# Reshaping a nanobody interface against the antiterminator Rof

A valine on a helix of the target, surrounded by phenylalanines from the binder, was the most distinctive residue of this site. Acidic side chains lay along the same helix, and a nearby strand offered an asparagine and a leucine. The target was the transcriptional antiterminator Rof from Campylobacterales, and the binder was a 118-residue nanobody. All structures and changes in binding described here were computed, and none was confirmed by measurement.

Target sequence: MDKKYTPVPCAFYDEFEVAAVKGQICEIVYLENDVEKIIKSKIINLQTKDKEEFVILENNQKIRLDFIQLFNGESPKNKKYC

Starting nanobody: QVQLVESGGGLVQAGGSLRLSCAASGFTISGRANAWFRRAPGKEREFVAAIASRRGSTFYTDSVKGRFTISRDHAKNTVSLQMNSLRPEDTAVYYCATFHLGSGSFYWGQGTRVTVSA

The predicted pose of the binder on its target:
């Protein structure tokens, strides 16, 4: 069974959104099957499906936001909730 | 018809101010990220400022922080860029843009020219 989505802080979401707008190459540390992975990529889109939120990368890889541990060295724990 | 129309550009002396406006029609700016980009002569288009879709957080490229302010008026369906303490290196065509989530595409305006004389 898939882990239930936990919404990320609004400030964290805003970072992904503006990174996509800027066309910035981002460093993303995320969990995939409980294994930590690192990728450097532009974010080409943000997607919401079934109340879950995702970033879409250049290779069309899709990462659910609550699996992201660090974004450009920043943790969601350091971000304000809305 | 979807359209973004910039206005407010012109010639200004260094140290002066300009306010750019971007009027959206055919869609609402609410719920979207809104941004300004600029293209200086002989250079690639670069990011200037953005306002995030949800809570309206603002972001700026380093060279304009403290001088430029992005804002929006949901009732007028407009995005603005207040540019203070202008420098010759701010000379560029300024473009309004709106990022459409889902499709991942930008809507772009035609641009408005800003010239800052020494």
């Amino acid at each position: 069974m898939d882990k239930k989505y936990t919404p990320v802080p609004c400030a964290f979401y805003d970072e992904f959104e503006v990174a996509a707008v800027k066309g910035q190459i981002c460093e993303i540390v995320y969990l995939e099957n409980d294994v930590e992975k690192i990728i450097k990529s532009k974010i080409i889109n943000l997607q919401t499906k079934d109340k879950e939120e995702f970033v879409i990368l250049e290779n069309n890889q899709k990462i659910r936001l609550d699996f992201i541990q660090l974004f450009n060295g920043e943790s969601p724990k350091n971000k304000k909730y809305c | 018809q979807v359209q973004l129309v910039e206005s407010g550009g012109g010639l200004v002396q260094a140290g002066g101010s300009l306010r750019l406006s971007c009027a959206a029609s055919g869609f609402t700016i609410s719920g979207r990220a809104n941004a300004w980009f600029r293209r200086a002569p002989g250079k690639e288009r670069e990011f200037v400022a953005a306002i995030a879709s949800r809570r309206g957080s603002t972001f700026y490229t380093d060279s304009v922080k403290g001088r430029f302010t992005i804002s929006r008026d949901h009732a007028k369906n407009t995005v603005s860029l207040q540019m203070n303490s202008l420098r010759p290196e701010d000379t560029a065509v300024y473009y309004c843009a709106t990022f459409h989530l889902g499709s991942g595409s930008f809507y772009w305006g035609q641009g408005t020219r800003v010239t800052v004389s020494a």

Numbering runs sequentially along each chain and follows no antibody scheme. At the start, binder F37, F99 and F106 lay against that valine, V21. CDR2 formed hydrogen bonds with target D14 and E17, while CDR3 reached target N45 and L46. Each step applied substitutions to the running best nanobody.

## Step 1: F106->T

The model predicted unaltered binding for F106->T. In CDR3, F106 had rested against target V21, whereas threonine found no lasting contact. Binder L101 picked up target E17, and binder F99 lost target A20. The ring appeared dispensable, but with nothing gained, the starting design stayed.

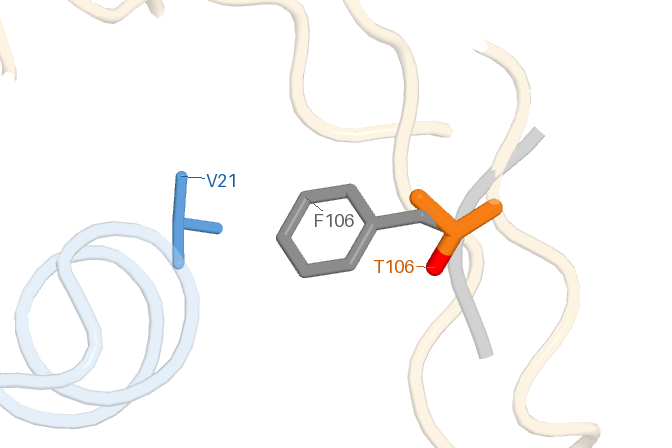
F106->T beside target V21, with the old side chain in gray, the new one in orange and target residues in blue. Dashes in these pictures mark polar contacts in a single prediction; only those that persist from model to model count as bonds in the text.

## Step 2: A35->K

With A35->K installed, the nanobody was predicted to be a far inferior binder. This CDR1 alanine had only grazed target V21. Lysine pressed against the valine and hydrogen-bonded to its backbone, but binder F37 lost V21 and binder G102 lost its bond to target N45. The long, charged chain probably disturbed a nonpolar patch, and it was discarded.

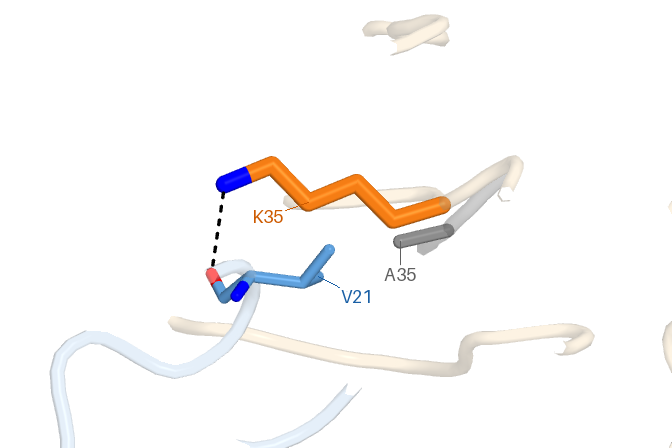
A35->K beside target V21.

## Step 3: A33->K + F99->W

A33->K + F99->W came out far behind the running best in the prediction. A33 in CDR1 had touched target E17, and F99 in CDR3 had covered target A20 and V21. The variant could not be placed reliably, so no new contacts explained the loss. Crowding by the larger side chains was plausible, but neither could be blamed individually. Both were dropped.

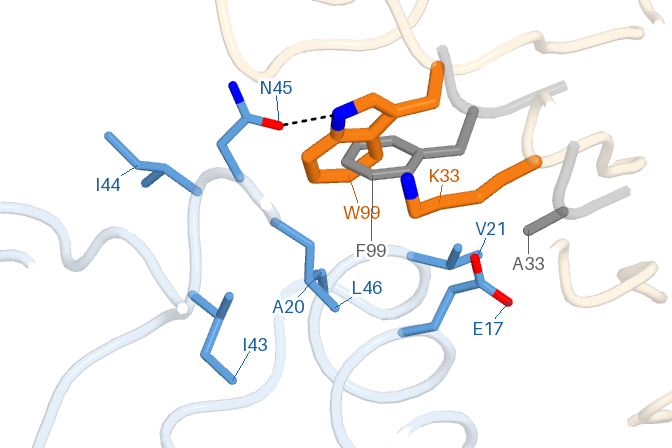
A33->K + F99->W with target residues including E17, A20, V21 and N45.

## Step 4: R54->I + G102->T

R54->I + G102->T was computed to be unfavorable for binding. R54 in CDR2 had leaned on target Y13 and formed a salt bridge with target E53, and isoleucine kept neither interaction. In CDR3, the backbone bond from G102 to target N45 gave way to faint contact with N45 and L46. Glycine permits backbone shapes that threonine resists, which may have mattered, but the pair did not isolate a cause. Neither was kept.

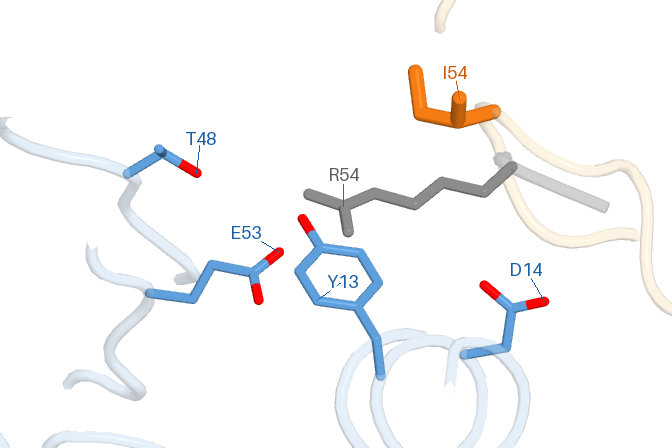
R54->I with target Y13, D14, T48 and E53.

## Step 5: G104->Y

Modeling suggested that the binder retained its affinity upon G104->Y. The CDR3 glycine had hardly reached target I44 and N45, while tyrosine lay against N45 and hydrogen-bonded to it. Binder L101 gained target E17 and A20, but binder F99 and F106 lost target A20 and V21, respectively. Gains and losses may have cancelled, and glycine stayed.

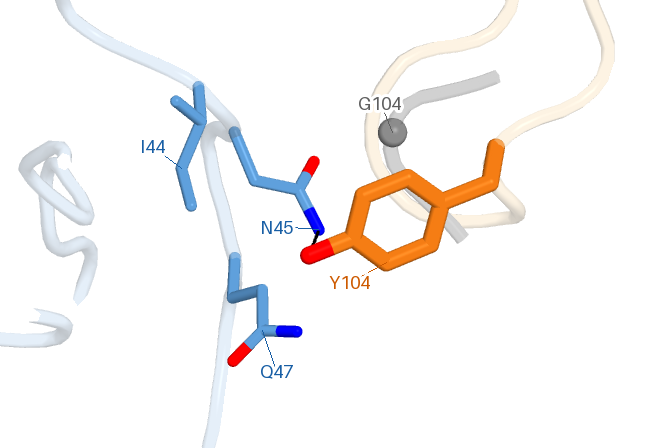
G104->Y with target I44, N45 and Q47.

## Step 6: R54->S

Predicted binding was essentially unchanged by R54->S. Serine gave up target Y13 and the salt bridge to target E53, and merely brushed target D14. Salt bridges near solvent often contribute little because water solvates the separated charges well, and that may have applied here. The running best kept its arginine.

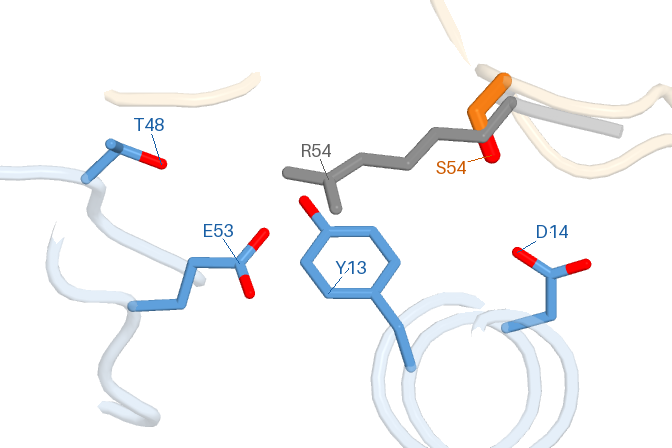
R54->S with target Y13, D14, T48 and E53.

## Step 7: F99->I

Carrying F99->I, the nanobody was expected to be a weaker binder. Isoleucine held target V21 but lost target A20, while binder L101 gained contacts with target E17 and N45. The A20 contact had vanished without penalty in steps 1 and 5, so its loss alone was no explanation. A branched chain may have fitted this space less well than the flat ring, which was retained.

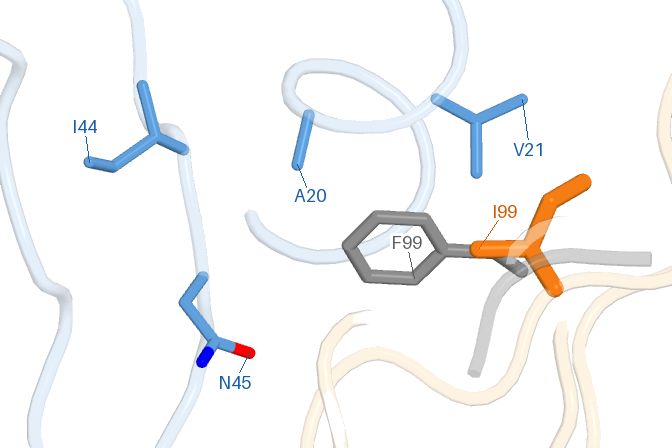
F99->I with target A20, V21, I44 and N45.

## Step 8: R54->L

The prediction put R54->L level with the running best. Leucine only skimmed target Y13 and could form no salt bridge, while framework F47 gained target V18. As with serine, the result suggested that the charge at binder position 54 was not essential. Leucine was not adopted.

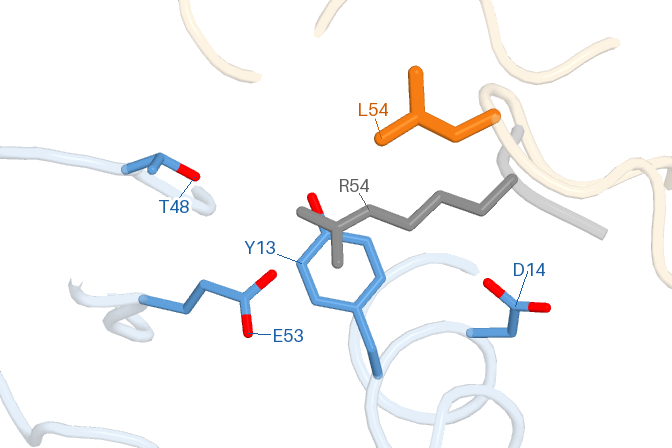
R54->L with target Y13, D14, T48 and E53.

## Step 9: R54->Y + F99->R

R54->Y + F99->R was unfavorable for modeled binding. Tyrosine preserved the contact with target Y13 but not the salt bridge. Arginine at binder position 99 exchanged packing against target A20 and V21 for a hydrogen bond to target N45. The earlier tolerance at position 54 cast suspicion on F99->R, although neither substitution was tried alone. The pair was set aside.

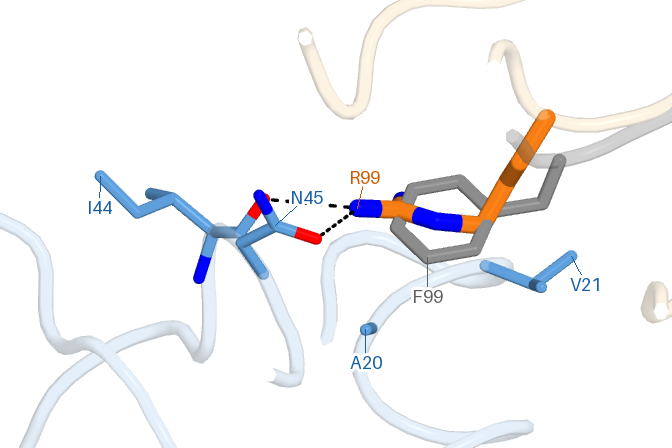
F99->R with target A20, V21, I44 and N45.

## Step 10: A52->K

Modeling suggested that the binder lost affinity upon A52->K. The CDR2 alanine had sat against target D14. Lysine touched both D14 and target V18, but binder S57 lost its hydrogen bond to D14. A positive charge beside an aspartate can look attractive, yet this position seemed to lack room for a long chain. Alanine stayed.

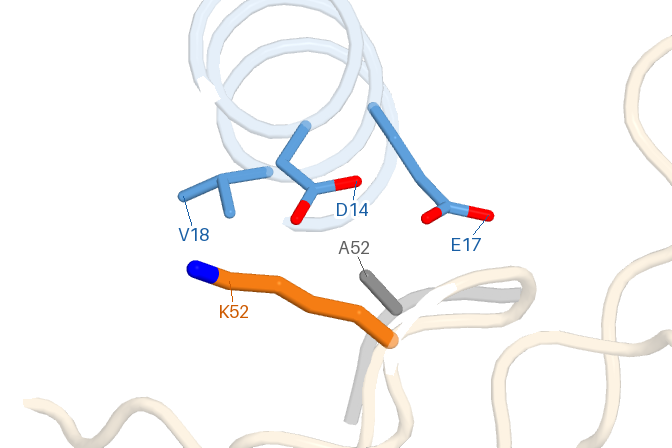
A52->K with target D14, E17 and V18.

## Step 11: A33->P

The model predicted improved binding for A33->P. Proline kept the alanine's contact with target E17 and also reached target V21, while binder R55 shifted from target C82 to K80. The compact ring probably added nonpolar packing without crowding, and it may have stiffened CDR1 in a suitable shape. This variant became the running best.

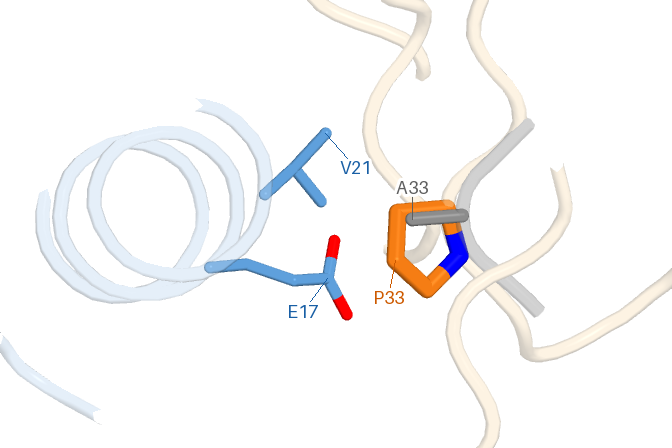
A33->P with target E17 and V21.

## Step 12: F59->K + F99->E

With F59->K + F99->E installed, the nanobody was predicted to be an equivalent binder. In CDR2, F59 had covered target E15 and V18, whereas lysine lay along target V18 and K22. Glutamate at binder position 99 lost the ring's packing and scarcely met target V21 and N45.

The backbones of binder G56 and S57 gained bonds to target D14, perhaps offsetting that loss. A level result for a pair can hide opposing effects, so neither substitution was shown to be neutral alone. Neither was carried forward.

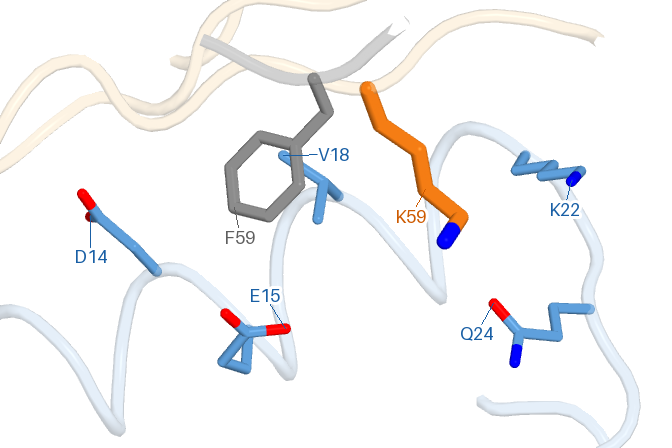
F59->K with target D14, E15, V18, K22 and Q24.

## Step 13: A52->R

A52->R fell far behind the running best in predicted binding. Arginine still touched target D14, but binder A50 lost target V18, and binder R55 lost target A11 and K80. Together with the lysine in step 10, this suggested that a long, basic chain here displaced neighboring parts of CDR2. Alanine was again retained.

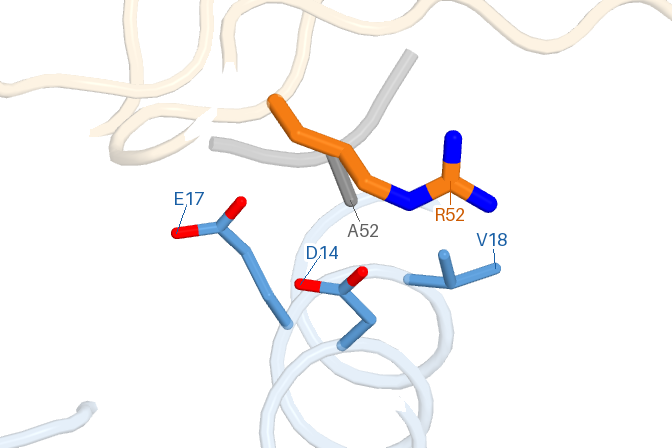
A52->R with target D14, E17 and V18.

## Step 14: L101->V

L101->V was computed to be favorable for binding. Both side chains at this CDR3 position rested on target L46, and the only new contact was a backbone bond from binder S57 to target D14. The local contacts did not explain the gain, though the shorter, less flexible valine may have let the binder settle more easily. It joined P33 in the running best.

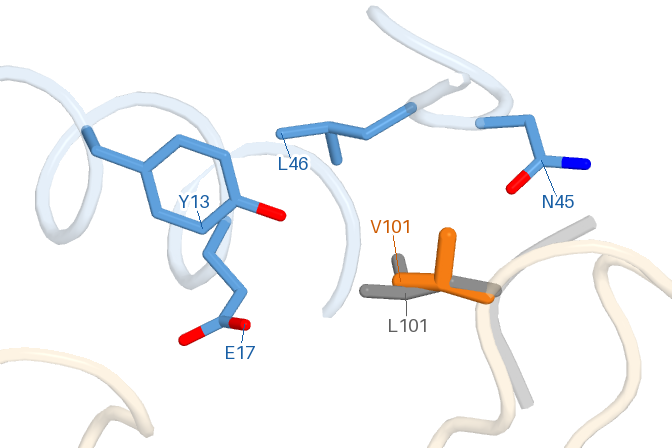
L101->V with target Y13, E17, N45 and L46.

## Step 15: R55->L + F59->S

Modeling suggested that the binder gained affinity upon R55->L + F59->S. In CDR2, R55 had touched target C10, A11 and K80 and bonded to the backbone of target Y81, but its positive charge sat close to that of K80. Leucine gave up the Y81 bond, kept the packing and a backbone bond to target D14, and added target C82.

Serine at binder position 59 traded contact with target E15 and V18 for a hydrogen bond to target K22. Relief of charge repulsion and the new bond were both plausible contributors, and their shares could not be separated. Both substitutions entered the running best.

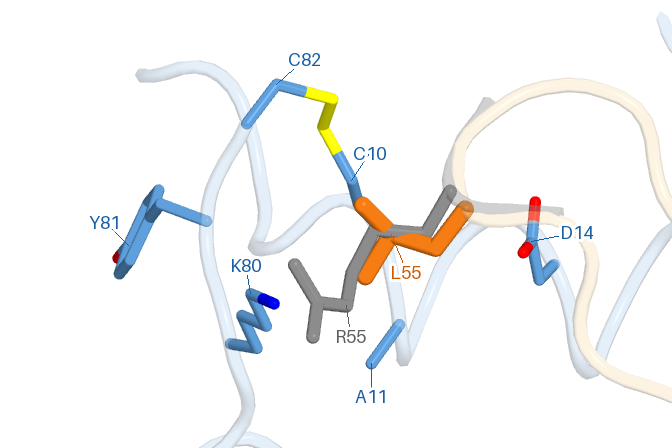
R55->L with target C10, A11, D14, K80, Y81 and C82.

## Step 16: P33->G + S53->A

The model predicted severely impaired binding for P33->G + S53->A. Glycine made a backbone bond to target E17 but lost the proline's packing against E17 and target V21. In CDR2, alanine kept the backbone bond to E17 but lacked the hydroxyl that had also bonded to it. Binder S57 loosened its hold on target D14, and new CDR3 backbone bonds to target N45 and L46 evidently did not compensate. Either substitution could have driven the loss, and both were rejected.

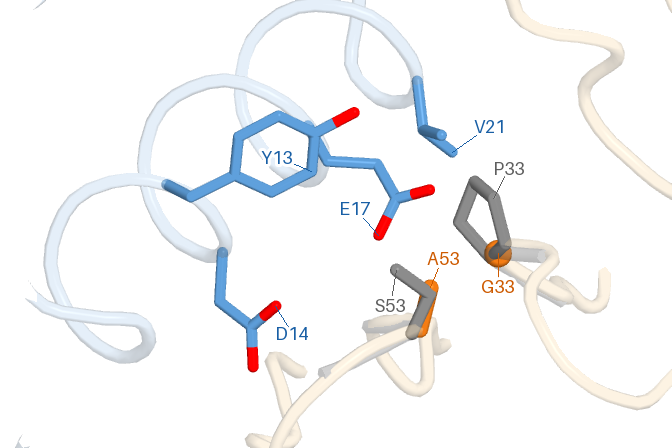
P33->G + S53->A with target Y13, D14, E17 and V21.

## The final design and what the target wants

The overall best design carried A33->P + R55->L + F59->S + L101->V. It was predicted to bind far better than the starting nanobody, and its interface was modeled with confidence.

Final nanobody: QVQLVESGGGLVQAGGSLRLSCAASGFTISGRPNAWFRRAPGKEREFVAAIASRLGSTSYTDSVKGRFTISRDHAKNTVSLQMNSLRPEDTAVYYCATFHVGSGSFYWGQGTRVTVSA

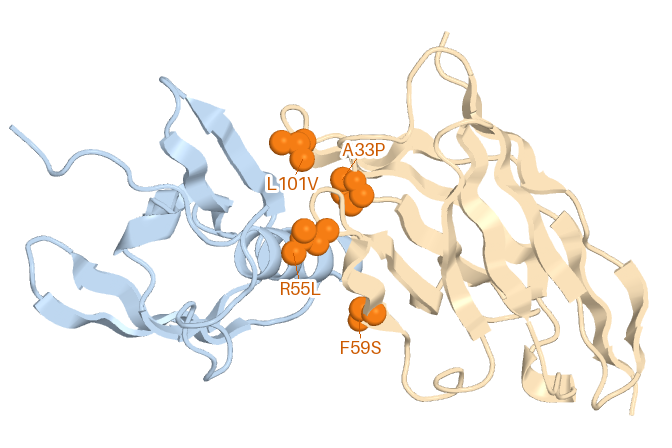
The whole final complex, with the target in pale blue, the binder in pale orange and side chains that differ from the start as orange spheres.

The predictions favored a nonpolar enclosure for target V21, supplied by binder P33, F37, F47, F99 and F106, although F106 was replaceable. At the target's acidic residues, they favored small side chains and backbone hydrogen bonds: binder S53 held E17, while A52 and the loop from R54 to S57 cradled D14.

Toward the edges, the favored design placed a compact hydrophobe, binder V101, on target L46 and kept binder G102 bonded to target N45. It also paired uncharged binder L55, beside target C10 and K80, with small, polar binder S59 at target K22. Binder position 54 tolerated serine or leucine.

The predictions argued against lysine at binder position 35, lysine or arginine at 52, isoleucine at 99, and removing the P33 ring and S53 hydroxyl together. Despite the acidic helix, close fit and well-placed hydrogen bonds appeared to serve this target better than added positive charge.